Edits to an antibody Fv modelled against a YopX family protein

The starting design was an antibody Fv modelled against a YopX family protein from Bacillaceae. All structures and outcomes described here were computed predictions of the interface, and none was measured.

Target: MNEIKFRGLDADGNWFIGSHLKTGTGMHYIVPQNVIGSLPQYSVRAETVGQYSGLVDIKGNQIYNADLIKDDENFIWEVCYKQGVFYAKCDDLLALQILSTVNLYGVVIGNIHEHPELLTA

Starting design: VH: EVKLVESGGGLVQPGGSLKLSCAASGILLSEGSMSWVRQTPEKRLEWVAYIRRIGGEKYYPDTVKGRFTISRDNAKNSLYLQMSSLRSEDTAMYYCARLSISEDTDGTSDVWGAGTTVTVSS VL: DIQMTQSPSSLSASLGGKVTITCKASQDVRNRLAWYQHKPGKGPRLLIQYTNKLQPDIPSRFTGSGSGRDYSFSISNLEPEDIAIYYCLQLRPPHTFGGGTQLEIK

Folding the sequences together gives this model.
């Protein structure tokens, strides 16, 4: 069974992984799955919430939405989610490909939320 | 309305310097890889500078490497091309372009300006 | 840098006819090749990506093919609006254009 989980980034820069909750007031939380007793709820920034793709890269790293993958030709692919399917996009190549065609030849090098320096000149 | 507007072209002597600017409106330059492309009087197109959206790596062909520098200022939504050691063969119409892949339309979403003319002549 | 040799440099053809333009790369570009149309006073327009993938708003009379180092682009059923300069573009940075082909319709 493919694991269903999400990540999210809090205001202090900490990542959390687990179940995603969105309240009626528009607040976003991650609830970790590996706790005993009370279930903590960690407030996260909405735009950083990303679903696990169910795929791993060549080194076994789990691939989430908004991850950045560098392939064996040094092209950089951004993971995105479109209509139930995970894709990877590369501006150099004018390419949008299904993620499963990229993950076996690349390594996650970061994500668009945690590495803002990768999005600036 | 989506628009790229180049400026800063003009007449310059060989060996001189010039800085081109590209102001964007209706789009964010940070959401796509940015380029400068020139068309020579002989109607040849040449990709003279490229900056990746992710990582900010810069690429130049051998014809301009070491003389041209691409940069962007995301806060001003602007792209720049610093040109130095200009030669007569650098005379061209210079275009600003943003390359982007649209996952919503399953195709590319590139945007081009109308260009600015650079003339390198004694 | 990868060199793109495009031929012919100019073409003249009749309305309703067919033309073919070729590009040869100095090395294998693995189908990472696009075709652009450029008309005076406008920016270049992407027609075909990945050798043969037609852009959504481009008529099916535009076609592309090729592999390795050798690529072709064809326009069938020529129309007056097809008068332009056509370029191939290889997509491994630094990107390089072919020398261009001016299409005339007589």
């Amino acid at each position: 069974m493919n694991e269903i989980k999400f990540r999210g980034l809090d205001a202090d820069g900490n990542w959390f992984i687990g179940s995603h909750l969105k309240t009626g007031t528009g607040m976003h939380y991650i609830v970790p799955q590996n706790v005993i007793g009370s279930l903590p709820q960690y407030s996260v920034r909405a735009e950083t919430v990303g679903q696990y793709s169910g795929l791993v890269d060549i080194k076994g790293n789990q691939i989430y939405n908004a991850d950045l993958i560098k392939d064996d030709e040094n092209f950089i692919w951004e993971v995105c989610y479109k209509q139930g399917v995970f894709y990877a996009k590369c501006d150099d190549l004018l390419a949008l490909q299904i993620l499963s065609t990229v993950n076996l030849y690349g390594v996650v090098i970061g994500n668009i939320h945690e590495h803002p320096e990768l999005l600036t000149a | 309305e989506v628009k790229l507007v180049e400026s800063g072209g003009g007449l310059v002597q060989p060996g001189g310097s010039l800085k081109l600017s590209c102001a964007a409106s209706g789009i964010l330059l940070s959401e796509g890889s940015m380029s400068w492309v020139r068309q020579t009087p002989e109607k040849r197109l040449e990709w003279v500078a490229y900056i990746r959206r992710i990582g900010g790596e810069k690429y130049y062909p051998d014809t301009v490497k070491g003389r041209f520098t691409i940069s962007r200022d995301n806060a001003k939504n602007s792209l720049y091309l610093q040109m130095s050691s200009l030669r007569s063969e650098d005379t061209a119409m210079y275009y600003c372009a943003r390359l982007s892949i649209s996952e919503d339309t399953d195709g590319t979403s590139d945007v081009w300006g109308a260009g600015t003319t650079v003339t390198v002549s004694s | 840098d990868i060199q793109m040799t495009q031929s012919p440099s100019s073409l003249s053809a009749s309305l309703g006819g067919k033309v073919t333009i070729t590009c040869k790369a100095s090395q294998d570009v693995r189908n990472r090749l696009a075709w652009y149309q450029h008309k005076p006073g406008k920016g270049p327009r992407l027609l075909i990506q990945y050798t043969n993938k037609l852009q959504p708003d481009i008529p099916s009379r535009f076609t592309g093919s090729g592999s390795g180092r050798d690529y072709s682009f064809s326009i069938s059923n020529l129309e007056p609006e097809d008068i332009a300069i056509y370029y191939c573009l290889q997509l491994r940075p630094p990107h390089t254009f072919g020398g261009g082909t001016q299409l005339e319709i007589k």

Residues are numbered sequentially along each chain. The Fv sat over target Asp91 to Leu94. Heavy Arg52 formed a salt bridge with target Asp92, and heavy Arg53 with Glu78 and Asp91. CDR-H3 lay against target Lys89 and Leu94 to Leu96, while light Arg30, Arg32 and Arg92 paired with target Glu73. Each variant was made from, and compared with, the best design so far, the incumbent.

Variant 1. Heavy G56Y replaced a CDR-H2 glycine that grazed target Leu118, Thr120 and Ala121. The variant was predicted to bind worse. It could not be placed reliably, so crowding by the aromatic ring is only a possible explanation.

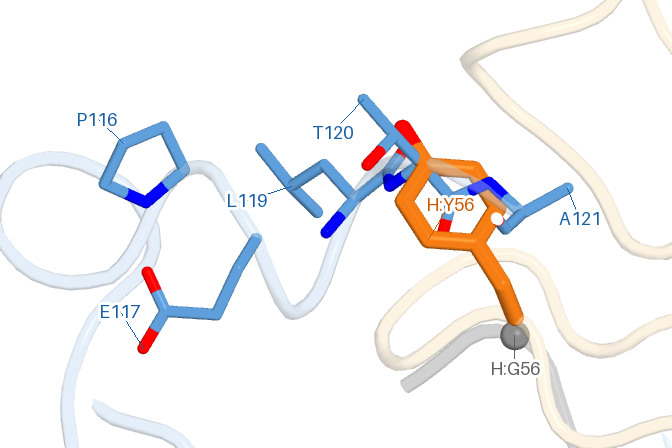
Heavy G56Y laid onto the earlier pose near target Pro116, Glu117 and Leu119 to Ala121, with the old side chain gray, the new one orange and target residues blue. The close-ups each come from a single predicted structure, whose polar contacts are dashed; the description keeps to bonds found in a majority of the models.

Variant 2. Heavy I54L changed a CDR-H2 residue that rested on target Leu68 and Ile76. Predicted binding was worse, and the pose was uncertain. Since leucine is similarly hydrophobic, isoleucine's branching near the backbone may have mattered.

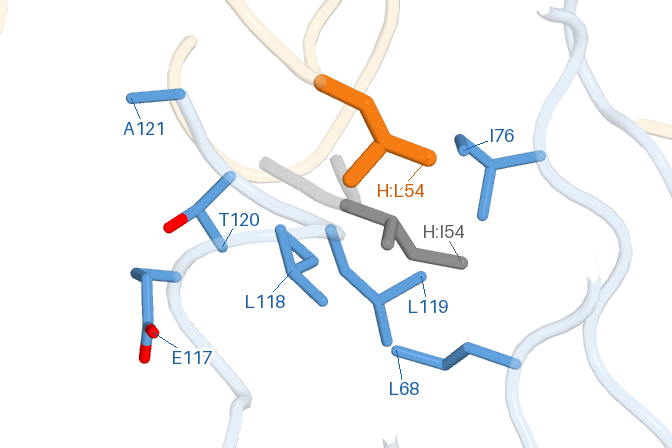
Heavy I54L with target Leu68, Ile76 and Glu117 to Ala121.

Variant 3. Heavy S30N altered a CDR-H1 serine that had no consistent contact with the target. This design was predicted to bind better and became the incumbent. Asn30 lay against target Leu118 and hydrogen-bonded to its backbone, while heavy Gly55 lost its own bond there. The longer amide probably reached a loop-adjacent backbone group that serine could not.

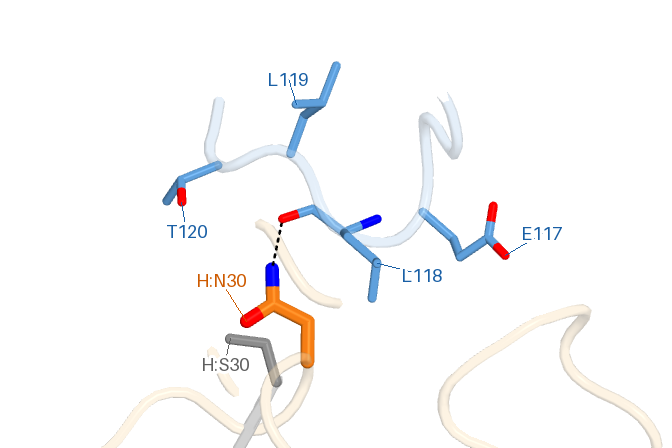
Heavy S30N with target Glu117 to Thr120.

Variant 4. Heavy R52V + I54T replaced Arg52, which engaged target Asp92 and the Asn74 backbone, and Ile54, which touched target Leu68, Ile76 and Leu118. The pair was predicted to bind far worse. No dependable pose emerged. Valine cannot form a salt bridge and threonine offers less nonpolar surface, so either edit could have contributed.

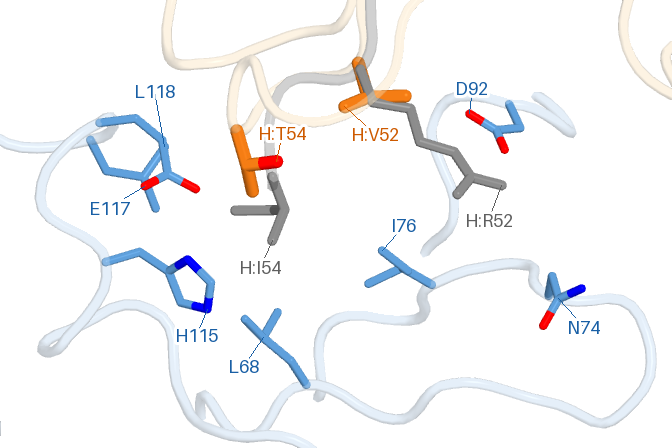
Heavy R52V + I54T laid onto the earlier pose near target Leu68, Asn74, Ile76, Asp92 and Leu118.

Variant 5. Heavy G55E + I101V changed Gly55, whose backbone bonded to target Glu117, and Ile101 in CDR-H3, which nestled against target Lys89, Leu94, Ala95 and Leu96. Binding was predicted to be far worse. With no trustworthy pose, the contacts offered no explanation.

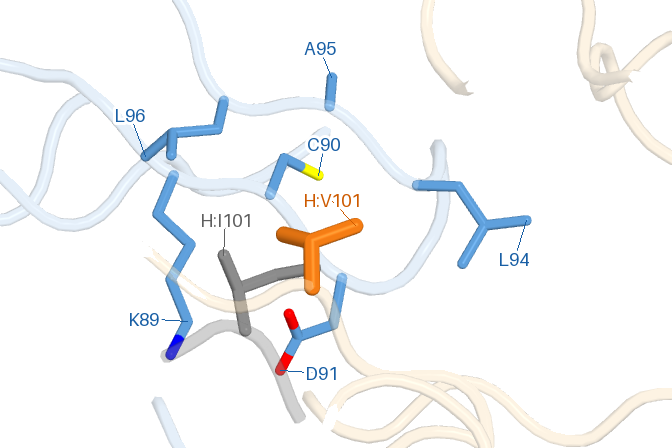
Heavy I101V with target Lys89 to Asp91 and Leu94 to Leu96.

Variant 6. Heavy I101V + light R32Y combined the same Ile101 edit with replacement of a CDR-L1 arginine that paired with target Glu73 and touched Leu93. The combination was predicted to bind better and was carried forward. Val101 kept the isoleucine's contacts and added a backbone hydrogen bond to target Asp91. Tyr32 gave up the salt bridge and lay against target Leu93 and Ala95. An aromatic ring plausibly suited that nonpolar patch, and other arginines remained to serve Glu73, but neither edit was tested alone.

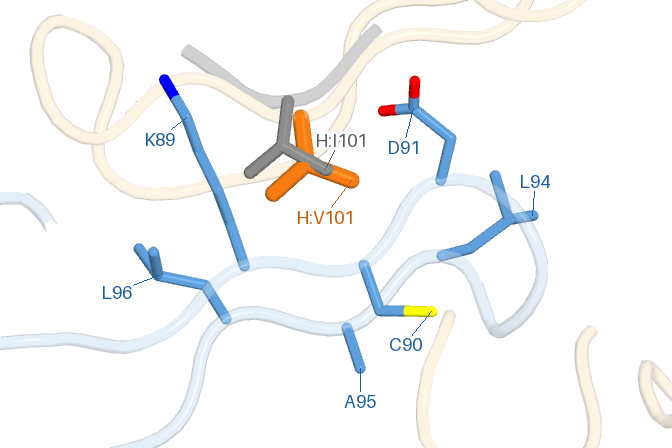
Heavy I101V with target Lys89, Asp91, Leu94, Ala95 and Leu96.

Variant 7. Heavy I54T + G55W changed Ile54, then against target Leu68 and Leu118, and Gly55, which brushed target Glu117. The result was a large drop in predicted binding. Thr54 left Leu68 and hydrogen-bonded to target Asp92, while Trp55 lay on target Lys70, Asn74 and Ile76. Heavy Ser33 lost its hold on target Asp91, suggesting that the new contacts came at the cost of displacing existing ones.

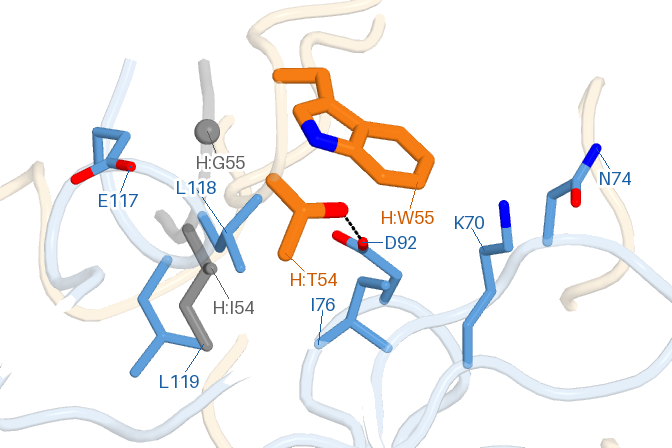
Heavy I54T + G55W with target Lys70, Asn74, Ile76, Asp92 and Leu118.

Variant 8. Light R92K exchanged a CDR-L3 arginine that formed a salt bridge with target Glu73 and leaned on Phe75. Predicted binding was essentially unchanged, and the incumbent stayed. Lysine preserved both interactions, so a long, positive side chain seemed sufficient.

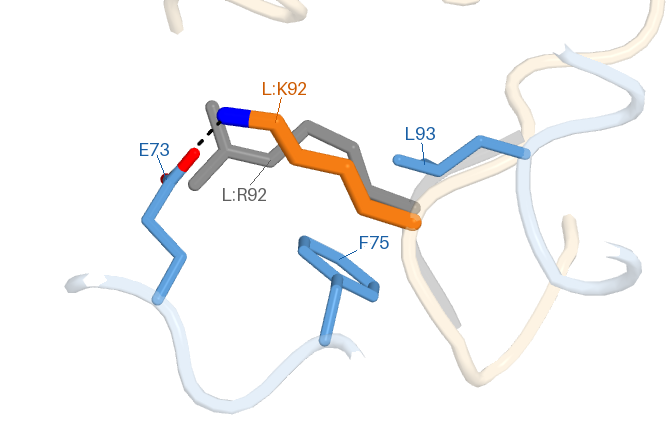
Light R92K with target Glu73, Phe75 and Leu93.

Variant 9. Heavy D104F + light H95P replaced Asp104 in CDR-H3, which held target Lys82 by a salt bridge and a backbone hydrogen bond, and His95 in CDR-L3, which touched target Asp92 and bonded to its backbone. The variant was predicted to bind far worse. Phe104 kept only the backbone bond, Pro95 made no lasting contact, and heavy Tyr50 also lost its bond to the Asp92 backbone. Proline cannot donate a hydrogen bond, which may have loosened this region, although the lost salt bridge could also have contributed.

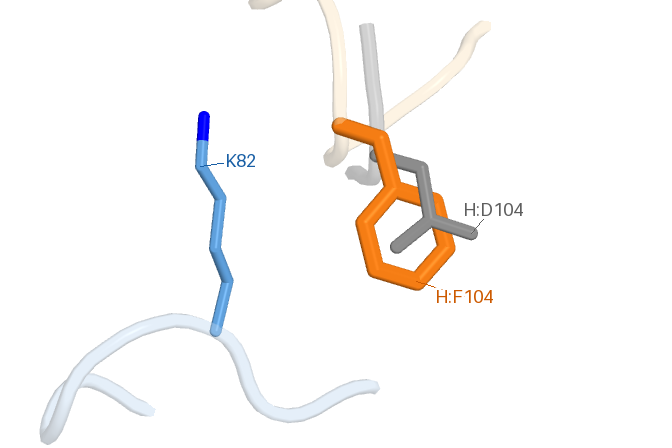
Heavy D104F with target Lys82.

Variant 10. Heavy Y50I + light H95R changed Tyr50 in CDR-H2 and His95, both of which touched and hydrogen-bonded to target Asp92. Predicted to bind better, this design became the incumbent. Ile50 only skimmed Asp92, while Arg95 maintained the bond to its backbone. Light Leu46 and Gln49 settled against target Leu94. The smaller isoleucine may have made room for an arginine suited to this acidic region, but the two contributions could not be separated.

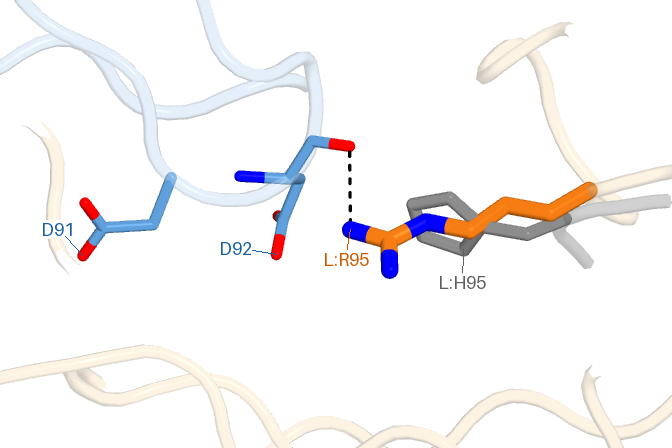
Light H95R with target Asp91 and Asp92.

Variant 11. Heavy I54A + G55E again altered Ile54, on target Leu68 and Leu118, and Gly55, at the edge of target Glu117. The pair was predicted to bind worse. Neither new residue held a stable contact. Alanine was probably too short to reach the two leucines.

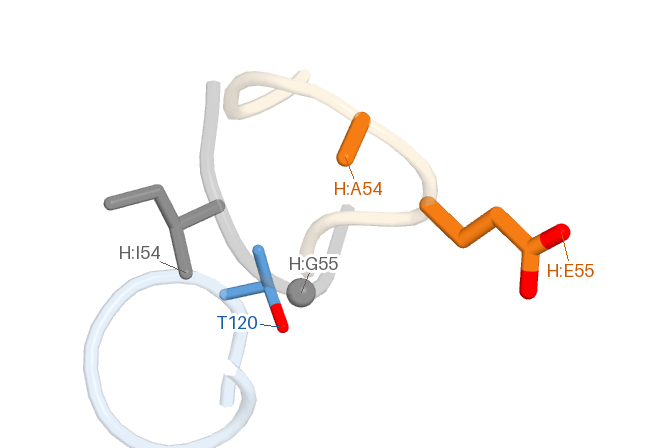
Heavy I54A + G55E with target Thr120, the old binder laid onto the new pose.

Variant 12. Light Y32E + L91I changed Tyr32, which covered target Leu93, and Leu91 in CDR-L3, which touched target Leu93 and Leu94. Far worse binding was predicted. Ile91 retained both contacts, whereas Glu32 scarcely reached Leu93. A carboxylate beside a nonpolar patch on an acidic surface was the likelier cause, though it was not isolated.

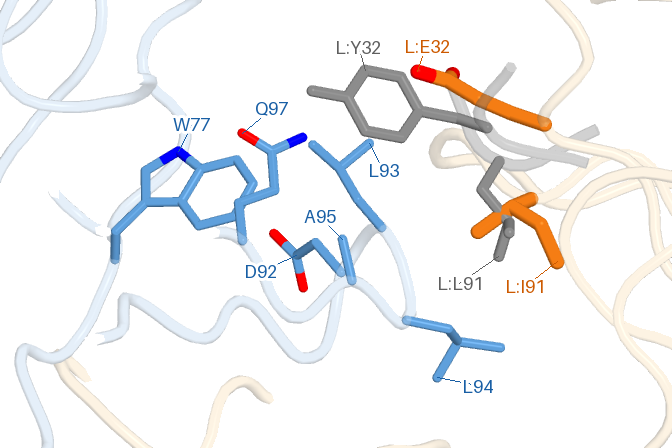
Light Y32E + L91I with target Trp77, Asp92 to Ala95 and Gln97.

Variant 13. Heavy G55E alone replaced the glycine that brushed target Glu117. It was predicted to bind about as well as the incumbent and was not retained. Glu55 formed a salt bridge with target Lys70, touched Ile76 and bonded through its backbone to Glu117, all without net benefit. This pointed to I54A as the main liability in variant 11, while leaving variant 5, made on an earlier incumbent, unexplained.

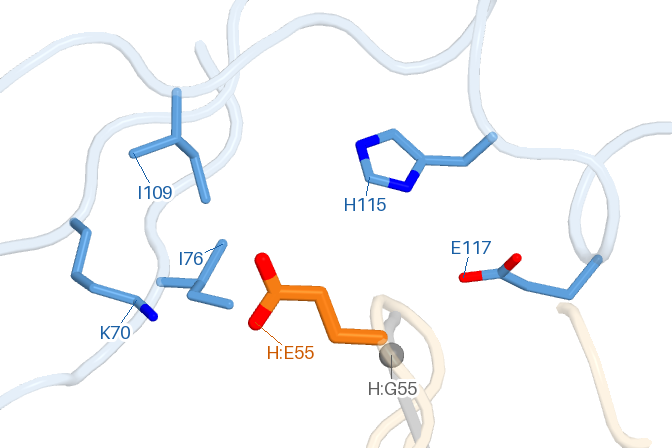
Heavy G55E with target Lys70, Ile76, His115 and Glu117.

Variant 14. Heavy S102D + D104K changed Ser102 in CDR-H3, which grazed target Leu96, and Asp104, whose backbone bonded to target Lys82. Predicted binding hardly moved, and the incumbent stood. Asp102 made no regular contact and Lys104 only brushed Lys82. This tolerance suggested that both positions were peripheral in this incumbent.

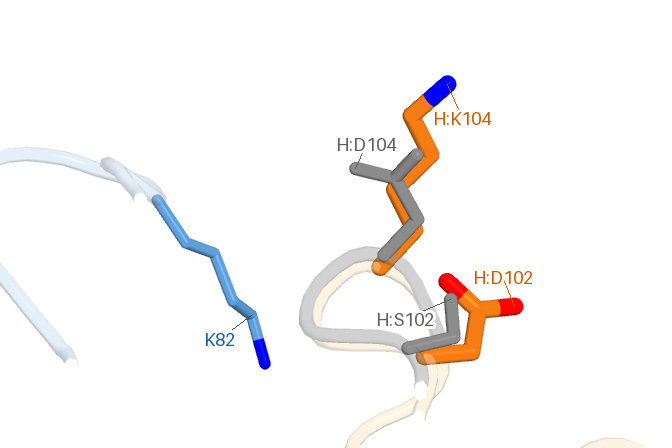
Heavy S102D + D104K with target Lys82.

Variant 15. Heavy S102R put a long, positive side chain in place of the serine beside target Leu96. The variant was predicted to bind about the same and was not kept. Arg102 also made only glancing contact with Leu96, consistent with a side chain facing solvent.

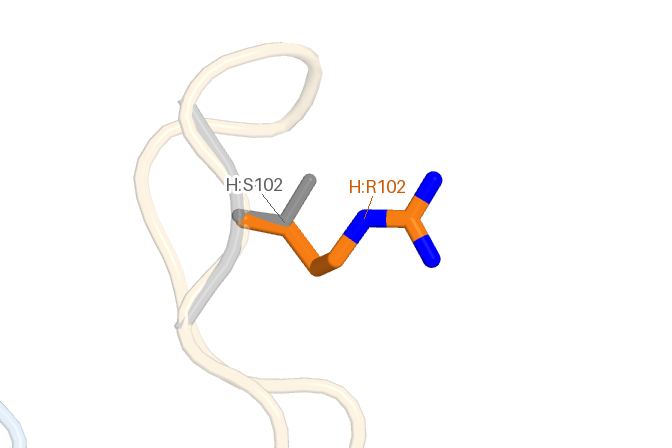
Heavy S102R, with no target residue close enough to be drawn.

The best design overall was variant 10, carrying heavy S30N + Y50I + I101V and light R32Y + H95R. It was predicted to bind far better than the starting design, with moderate confidence in the modelled interface.

Final design: VH: EVKLVESGGGLVQPGGSLKLSCAASGILLNEGSMSWVRQTPEKRLEWVAIIRRIGGEKYYPDTVKGRFTISRDNAKNSLYLQMSSLRSEDTAMYYCARLSVSEDTDGTSDVWGAGTTVTVSS VL: DIQMTQSPSSLSASLGGKVTITCKASQDVRNYLAWYQHKPGKGPRLLIQYTNKLQPDIPSRFTGSGSGRDYSFSISNLEPEDIAIYYCLQLRPPRTFGGGTQLEIK

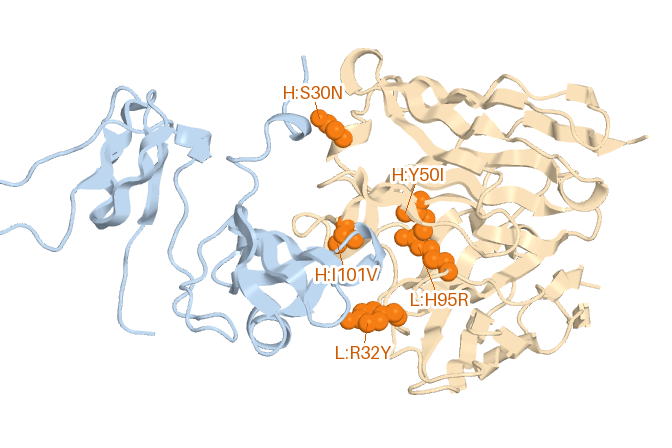
The final complex, with the target pale blue, the binder pale orange and side chains that differ from the start as orange spheres.

Against this target, the predictions favored positive side chains facing the acidic residues: heavy Arg52 at Asp92, heavy Arg53 at Glu78 and Asp91, and light Arg30 and either arginine or lysine at light 92 beside Glu73. Heavy Glu103 complemented target Lys89, and light Arg95, introduced with heavy Ile50, bonded to the Asp92 backbone. Target Leu93, Leu94 and Leu96 were best covered by nonpolar or aromatic groups, notably heavy Leu99 and Val101 and light Tyr32 and Leu91. Asparagine was favored at heavy 30, although its contact was not evident in the final model. Heavy 102 tolerated either charge.

The predictions argued against replacing heavy Ile54, since every variant that did so fared worse, and against tyrosine at heavy 56. Less certainly, because they came in pairs with other edits, they disfavored losing heavy Arg52, tryptophan at heavy 55, glutamate at light 32 and proline at light 95.